User: I have a minibinder and its target, a UDP-glycosyltransferase domain-containing protein from rosids.

Target: MVAVPYPGRSHINPLMNLCKILASKNKDILITFVVTEEWLDFIGSDPKPDNILFASIPNVISSELVRAADITSFFEAILTKLEAPFVQHLDRLELPVTVIIHDTMLFWVVGVGNWRNIPVASFWPMSASMFSTIQHFAADKGVYIFPVLVYY

Starting binder: DDDDRELAEMMKKMLIKIEKMLKKMEKKLNKGPHPGDDDRKFDIRYLIKFLKFLMEILDEVENNDDDDLKDLLKDFLDFFF

Computed backbone of the complex, before any changes:
Amino acid sequence: MVAVPYPGRSHINPLMNLCKILASKNKDILITFVVTEEWLDFIGSDPKPDNILFASIPNVISSELVRAADITSFFEAILTKLEAPFVQHLDRLELPVTVIIHDTMLFWVVGVGNWRNIPVASFWPMSASMFSTIQHFAADKGVYIFPVLVYY
Amino acid sequence: DDDDRELAEMMKKMLIKIEKMLKKMEKKLNKGPHPGDDDRKFDIRYLIKFLKFLMEILDEVENNDDDDLKDLLKDFLDFFF
């Protein structure tokens, strides 16, 4: 299994928590958690199950320290520049990838999986605070919005 | 507070720019040799609708309740960053 989060703490932590649950329920599953080199530096020493491995892709995204100065370039890199390094990572794997779980913001992963006949699952992390706000306004407007997961 | 309103304006500009990028990507997928690539189109359309809804929430809270605006901006910043 390969997991690829949106490169932000509020997306990485919930997806890692899901991976930890899956890894604890099935000791035979190997999960490769794919992050940028910058995020690997931030989280690479965190405790995790033995059946979760970190992997990194090159930093094609603006550093955390400069995101506020150039928000447009940050999102453009996430939406357009991560696909190629991720594909190169998949092509270097010796073991078959049975499933990819990705952050919904990384919409390009669906096409990557489809071209390789790899099942793809979308994960949409949202804090309980943000989920409650969205559901409140959705109910008032009669609009249906459904996030995939809620976390605390 | 004027700082919260300035941050709200910056957030709106960010959301508009992301929406424009997604609309360009959707348009490119519609012109591709495989118009049946529905999974990628579905995710882009969902994200566009989501961003529009976030902009509506931000406008409503900004106009009606300044106390909620600070918490909303924190939630949106945490979600995107």
């Amino acid at each position: 299994m390969v997991a690829v989060p949106y490169p932000g703490r509020s997306h990485i932590n919930p997806l890692m928590n899901l991976c930890k649950i899956l890894a604890s329920k099935n000791k035979d599953i190997l999960i490769t958690f794919v992050v940028t080199e910058e995020w690997l530096d931030f989280i690479g020493s965190d405790p995790k199950p033995d059946n979760i491995l970190f992997a990194s892709i090159p930093n094609v995204i603006s550093s955390e320290l400069v995101r506020a100065a150039d928000i447009t370039s940050f999102f453009e890199a996430i939406l357009t520049k991560l696909e190629a390094p991720f594909v190169q990572h998949l092509d270097r794997l010796e073991l078959p990838v049975t499933v990819i779980i990705h952050d919904t913001m990384l919409f390009w992963v669906v096409g990557v999986g489809n071209w390789r006949n790899i099942p793809v699952a979308s994960f949409w992390p949202m804090s309980a605070s943000m989920f409650s706000t969205i559901q409140h306004f959705a109910a008032d407007k009669g609009v249906y919005i459904f996030p995939v997961l809620v976390y605390y | 507070d004027d700082d919260d309103r300035e941050l709200a304006e910056m957030m709106k500009k960010m959301l508009i720019k992301i929406e424009k990028m997604l609309k360009k990507m959707e348009k490119k997928l519609n012109k591709g040799p495989h118009p049946g690539d529905d999974d990628r189109k579905f995710d882009i359309r969902y994200l566009i609708k989501f961003l529009k809804f976030l902009m509506e929430i931000l406008d409503e809270v900004e106009n009606n309740d300044d106390d909620d605006l600070k918490d909303l901006l924190k939630d949106f910043l945490d979600f995107f960053f």

How does the binder sit?

Expert: Its three helices cover a largely hydrophobic site. Helix 1 lies against target I71, F75 and L79, while helix 2 runs from target F107 past W124 to F137. Helix 3 brings binder F79 against target H11, W124 and M130. Every structure and binding effect here is computed, and none of these binders has been made or tested.

User: With that binder as the template, what do K17->R, D39->G, I44->Q and E60->K do?

Expert: They are predicted to destabilize the complex. No reliable pose emerges, so the old contacts are the only clues. Binder E60 forms a salt bridge with target K141, which lysine could repel, and glycine lacks the side chain with which D39 reaches target N114.

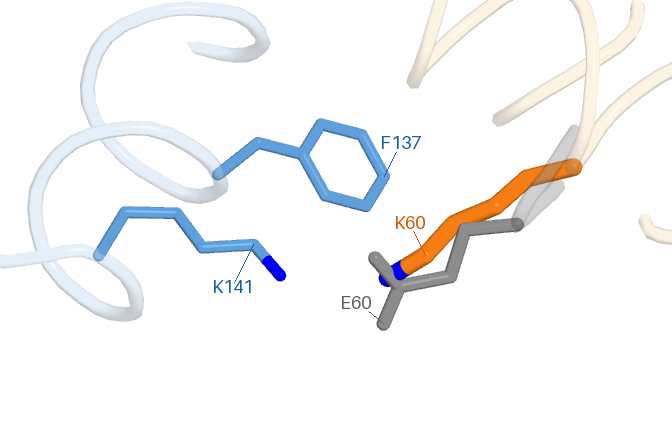
E60->K near target F137 and K141, with the old side chain gray, the new one orange and target residues blue. In every panel, a dashed line is a polar contact in that particular model; the text follows the consensus of the predictions, so the two can differ.

User: What about F53->L, I57->V, F76->W and F80->Y?

Expert: This mutant is less likely to bind, by the model, and its placement is uncertain. Binder F53 and I57 share target I134 and F137, so shrinking both may loosen that patch. The larger aromatics might also fit poorly against target M130 and F75.

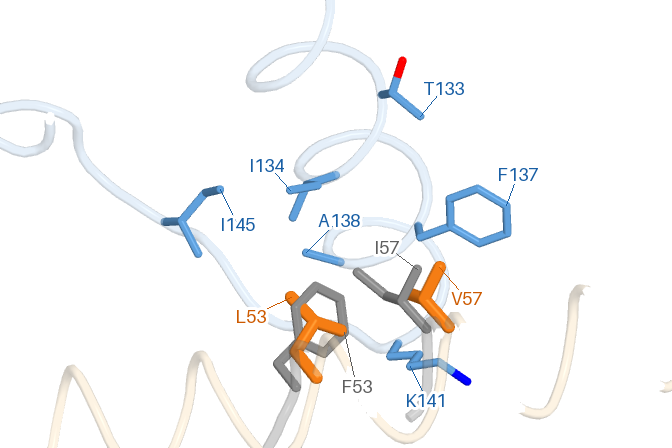
F53->L and I57->V beside target I134, F137 and A138.

User: And K27->D, F53->L, L72->V and F81->L?

Expert: This set is predicted to stabilize the complex and becomes the template. Binder V72 settles against target T133, L81 shifts toward target A68, and the unchanged D43 gains a hydrogen bond to target S122. Binder L53 keeps only target I145, and D27 makes no lasting contact. No single mutation can take the credit.

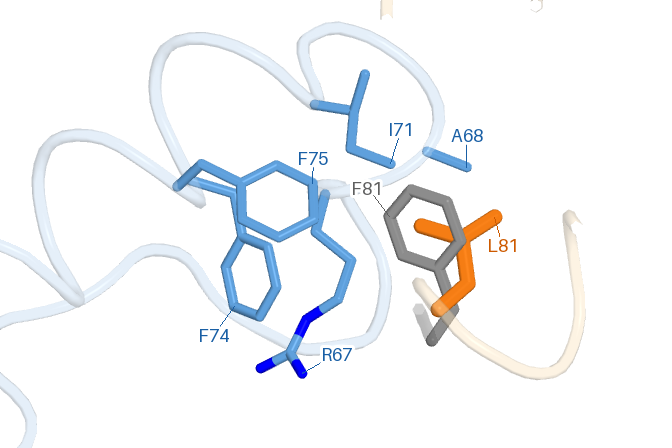
F81->L among target A68, I71, F74 and F75.

User: How does I18->V, F42->Y, L54->M and F79->N compare?

Expert: By the model, it is less likely to bind. Binder V18 keeps target F75, Y42 adds target Y152, and M54 trades target M130 for I134. The likeliest cost is at binder 79, where small, polar asparagine gives up the ring's packing on target H11, W124 and M130, despite a new backbone hydrogen bond to target R67.

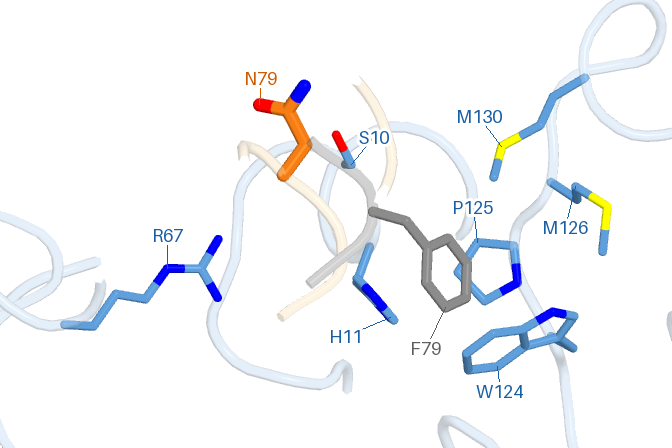
F79->N near target H11, R67, W124 and M130.

User: Suppose the mutations are K17->R, I44->A, L47->W and F50->P.

Expert: They are predicted to destabilize the complex greatly, leaving no dependable pose. Binder L47 and F50 both lie on target W124. Tryptophan may crowd that spot, while proline removes a ring and probably distorts helix 2. Alanine also offers target F107 less than I44 does.

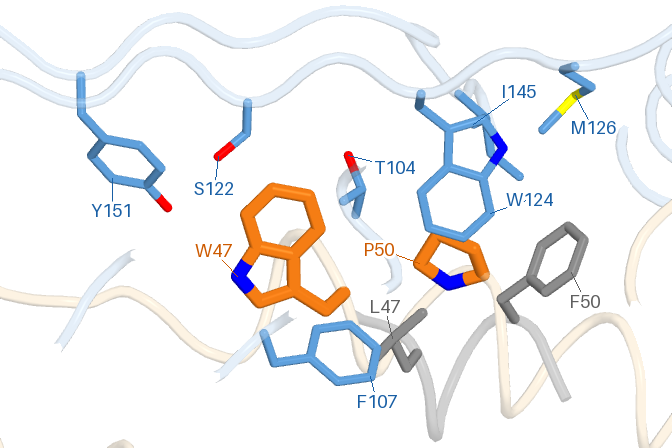
L47->W and F50->P near target T104, W124 and M126.

User: What happens with M14->I, Y46->I, E56->D and F79->A?

Expert: Binding becomes far less likely, by the model, which cannot place this mutant with confidence. Alanine presumably leaves a gap where binder F79 meets target W124 and M130. Isoleucine also cannot make the hydrogen bond from binder Y46 to the backbone of target F146.

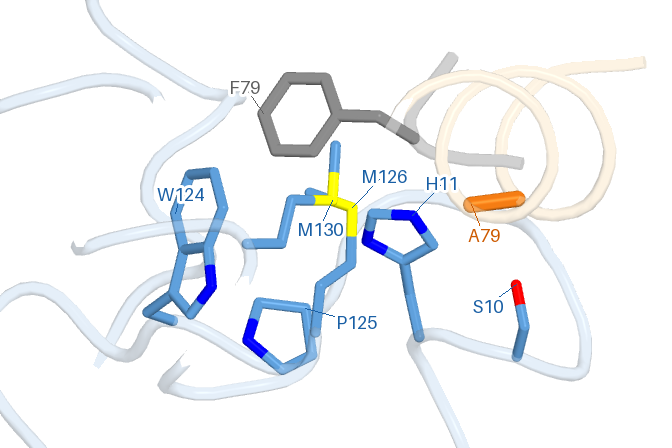
F79->A facing target H11, W124 and M130.

User: And D43->P, F50->M, L54->I and F79->V?

Expert: The prediction is a less stable complex. Binder V79 keeps its backbone hydrogen bond to target H11 but no longer reaches target W124. Binder M50 and I54 both lose target M130, suggesting a looser center. Binder P43 finds target F107, V110 and Y151, though proline may strain the helix.

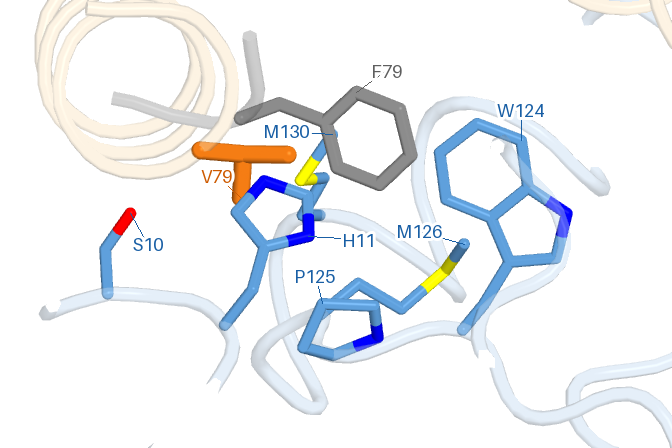
F79->V beside target H11, W124 and M130.

User: What about K17->I, D43->I, Y46->R and I57->L?

Expert: This mutant is more likely to bind, by the model, and takes over as the template. Binder 43 exchanges hydrogen bonds to target S122 and Y152 for packing on target F107, V110 and Y151. Isoleucine plausibly suits that nonpolar patch without proline's strain, though its effect is not isolated. Binder R46 leaves target W124 and F146 for L149, L57 lies on target T133 and F137, and I17 only grazes target T72.

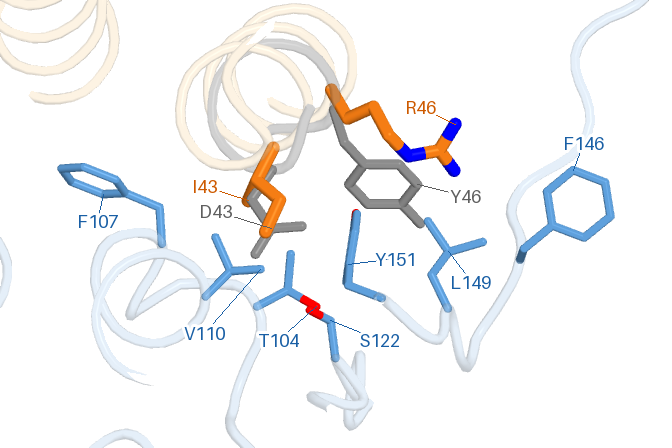
D43->I and Y46->R near target F107, V110, L149 and Y151.

User: How do I17->N, I44->V, D75->Y and F79->T fare?

Expert: They are predicted to destabilize the complex sharply. Binder T79 retains target H11 but loses M126 and M130, so the center probably empties again. Binder Y75 hydrogen bonds to target W124 instead of S129. The residues at binder 17 and 44 keep their old neighbors.

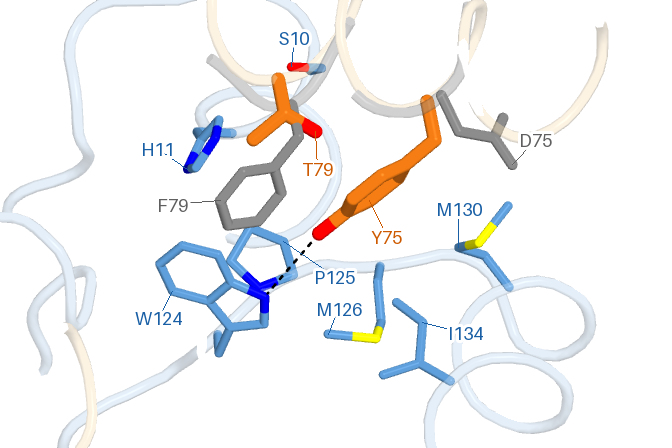
F79->T and D75->Y around target H11, W124 and M130.

User: And R40->Y, R46->M, F50->V and D75->Q?

Expert: The model rates this mutant much less likely to bind and gives no trustworthy pose. Valine may be too short to replace binder F50 on target W124, M126 and I134. A rigid tyrosine may also fit poorly where binder R40 stretches along target F107, W108, V110 and G111.

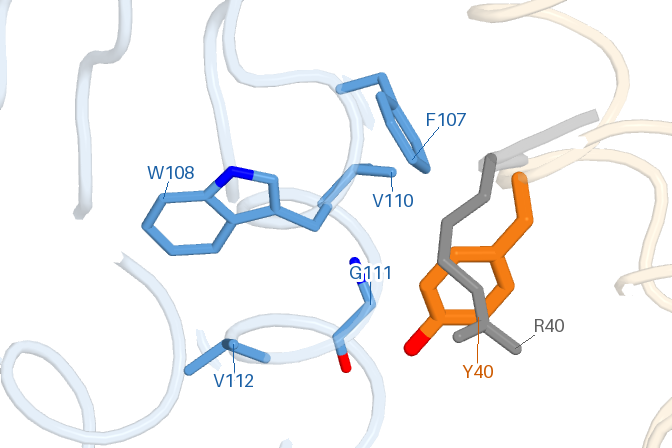
R40->Y near target F107, W108 and V110, with the mutant laid onto the template's pose.

User: What do L53->F, L54->I, D75->L and F80->L do?

Expert: A large loss of stability is predicted. Binder I54 comes away from target M130 and I134, and L75 cannot hydrogen bond to target S129. Binder L80 leaves target F75, as do the unchanged M14 and M21, suggesting a loosened hydrophobic cluster. Binder F53 touches target A138 and V143.

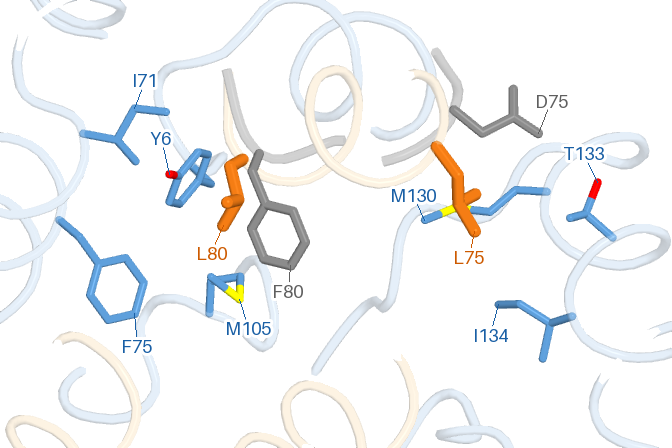
F80->L and D75->L near target I71, F75 and M130.

User: What about M10->D, E60->S and F79->Y?

Expert: These are predicted to stabilize the complex, and the template now carries them. Binder Y79 keeps the ring's contacts, adds packing on target M105 and W124, and makes a hydrogen bond to W124. That is the most plausible source of the gain, since binder D10 has no steady contact and S60 simply stays on target F137, but the mutations come together.

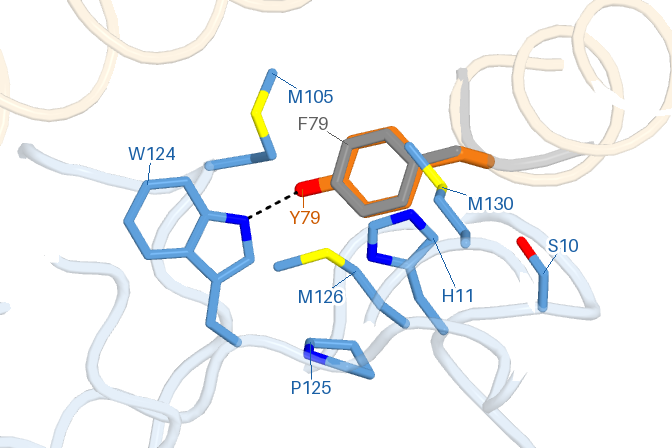
F79->Y among target H11, M105, W124 and M130.

User: And I18->V, M25->L, F42->K and S60->P?

Expert: This mutant is far less likely to bind, by the model, and its pose is unresolved. Binder I18 and M25 cover target F75, L79 and F107, where shorter side chains may fall short. Lysine removes the ring lying on target Y151, and proline could disrupt helix 2.

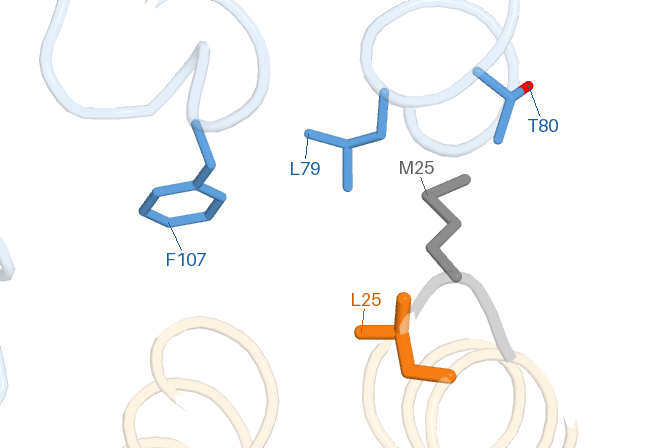
M25->L beside target L79, T80 and F107.

User: How about D39->I, L47->M and E56->D?

Expert: They are predicted to destabilize the complex substantially. Binder I39 loses the hydrogen bond to target N114, and the shorter D56 loses the salt bridge to target K141. Binder M47 keeps leucine's contacts and adds target F107, so the missing polar links are the more visible suspects.

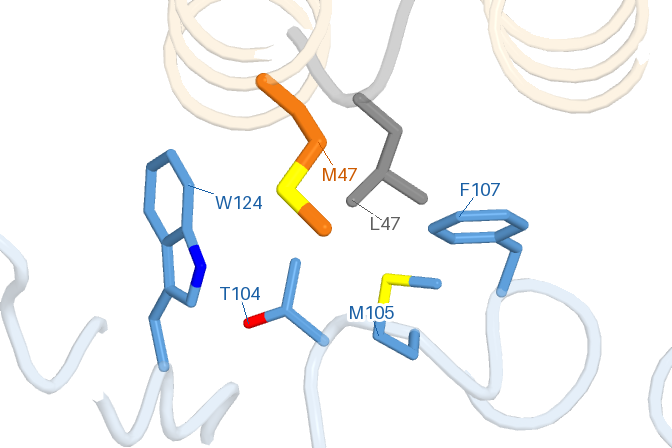
L47->M against target T104, M105, F107 and W124.

User: What follows from L47->R, F50->D, L54->R and D75->N?

Expert: The model makes binding much less likely and finds no convincing pose. Binder L47, F50 and L54 cover target M105, W124, M126, M130 and I134. Burying charges against these nonpolar residues probably costs hydration with little in return.

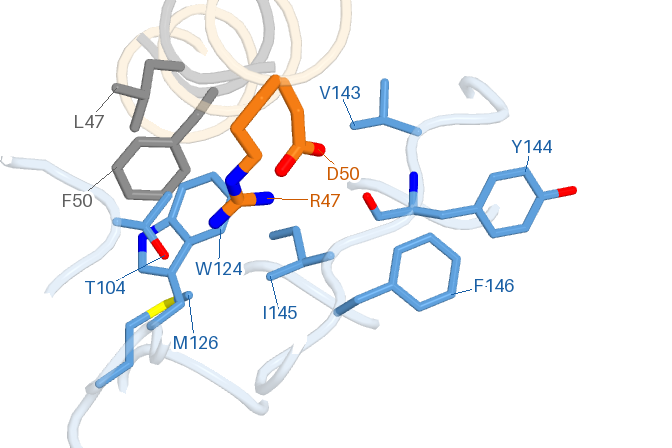
L47->R and F50->D near target W124, M126 and I145, with the mutant laid onto the template's pose.

User: And D37->Y, R40->I and R46->F?

Expert: The complex is predicted to be far less stable. The binder shifts, with Y37 reaching target V110 and F46 reaching target W124. Binder I40 only brushes the surface where arginine lies on target V110 and G111, and binder L22 loses target L79. The new aromatic contacts apparently do not compensate.

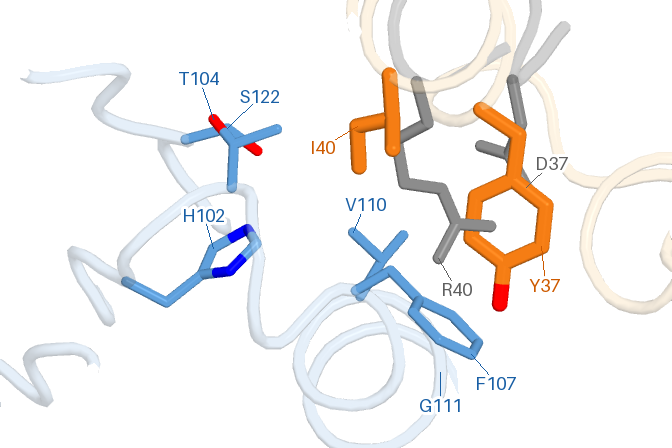
R40->I and D37->Y near target F107, V110 and G111, with the old binder laid onto the new pose.

User: What about M21->L, R40->Q, E56->S and F80->T?

Expert: These leave the binder much less likely to bind, by the model. Binder L21 and T80 both lose target F75, Q40 loses target V110, and S56 cannot form the salt bridge with target K141. Each side chain is smaller, so lost reach is a plausible common cause.

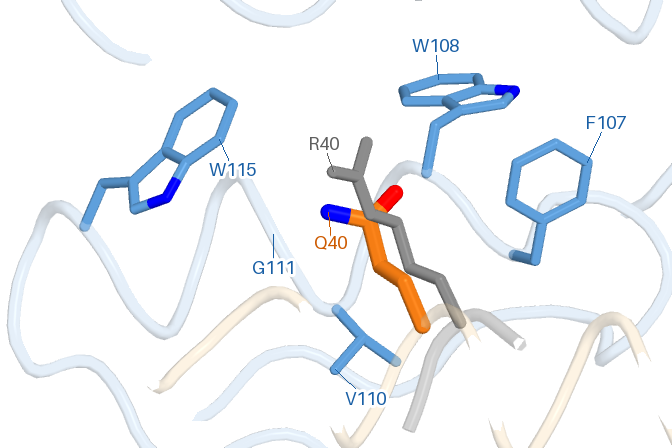
R40->Q beside target V110 and G111.

User: And I44->Q, L53->M, L54->N and F76->T?

Expert: They are predicted to destabilize the complex strongly, with no reliable placement. Polar side chains replace binder I44 on target F107, and binder L54 and F76 on target M130, probably weakening the hydrophobic packing. The part played by binder M53 is unclear.

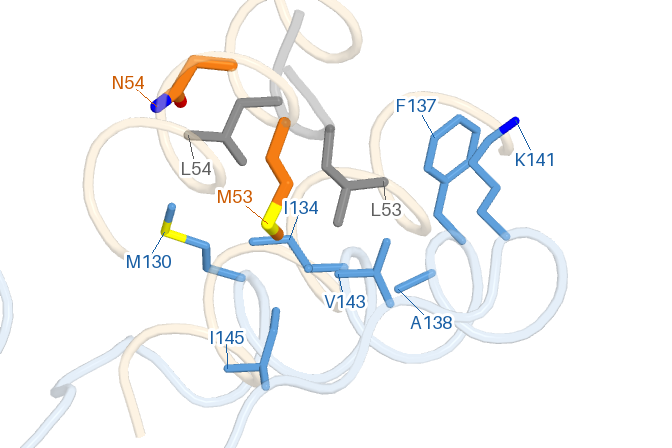
L53->M and L54->N near target M130, I134 and F137, with the mutant laid onto the template's pose.

User: Which design comes out best overall?

Expert: The template that includes F79->Y. It is far more likely to bind than the starting design, by the model, and its interface is predicted with confidence.

Final binder: DDDDRELAEDMKKMLIIIEKMLKKMEDKLNKGPHPGDDDRKFIIRRLIKFLKLLMELLDSVENNDDDDLKDVLKDFLDYFL

It carries M10->D, K17->I, K27->D, D43->I, Y46->R, F53->L, I57->L, E60->S, L72->V, F79->Y and F81->L.

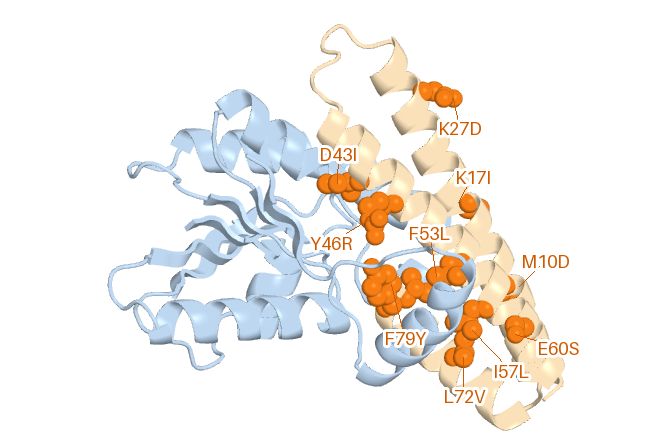
The whole final complex, with the target pale blue, the binder pale orange and side chains changed from the start as orange spheres.

User: What does this target want from a binder?

Expert: The predictions favor a broad hydrophobic face with well-placed polar links, though grouped mutations make each preference an inference. At the center, they favor an aromatic at binder 79, especially tyrosine, with binder L47, F50, L54 and F76 covering target W124, M130 and their neighbors. Binder M14, I18, M21 and F80 enclose target F75, while binder M25, I43 and I44 cover target F107. Leucines at binder 53 and 57 suit target F137.

Around that core, they favor the long R40 on target V110, and the binder's acidic D39, E56 and D75 paired with target N114, K141 and S129, respectively. They disfavor small residues at binder 79, charged or polar replacements in the hydrophobic core, prolines in helix 2, and side chains too short to reach their partners.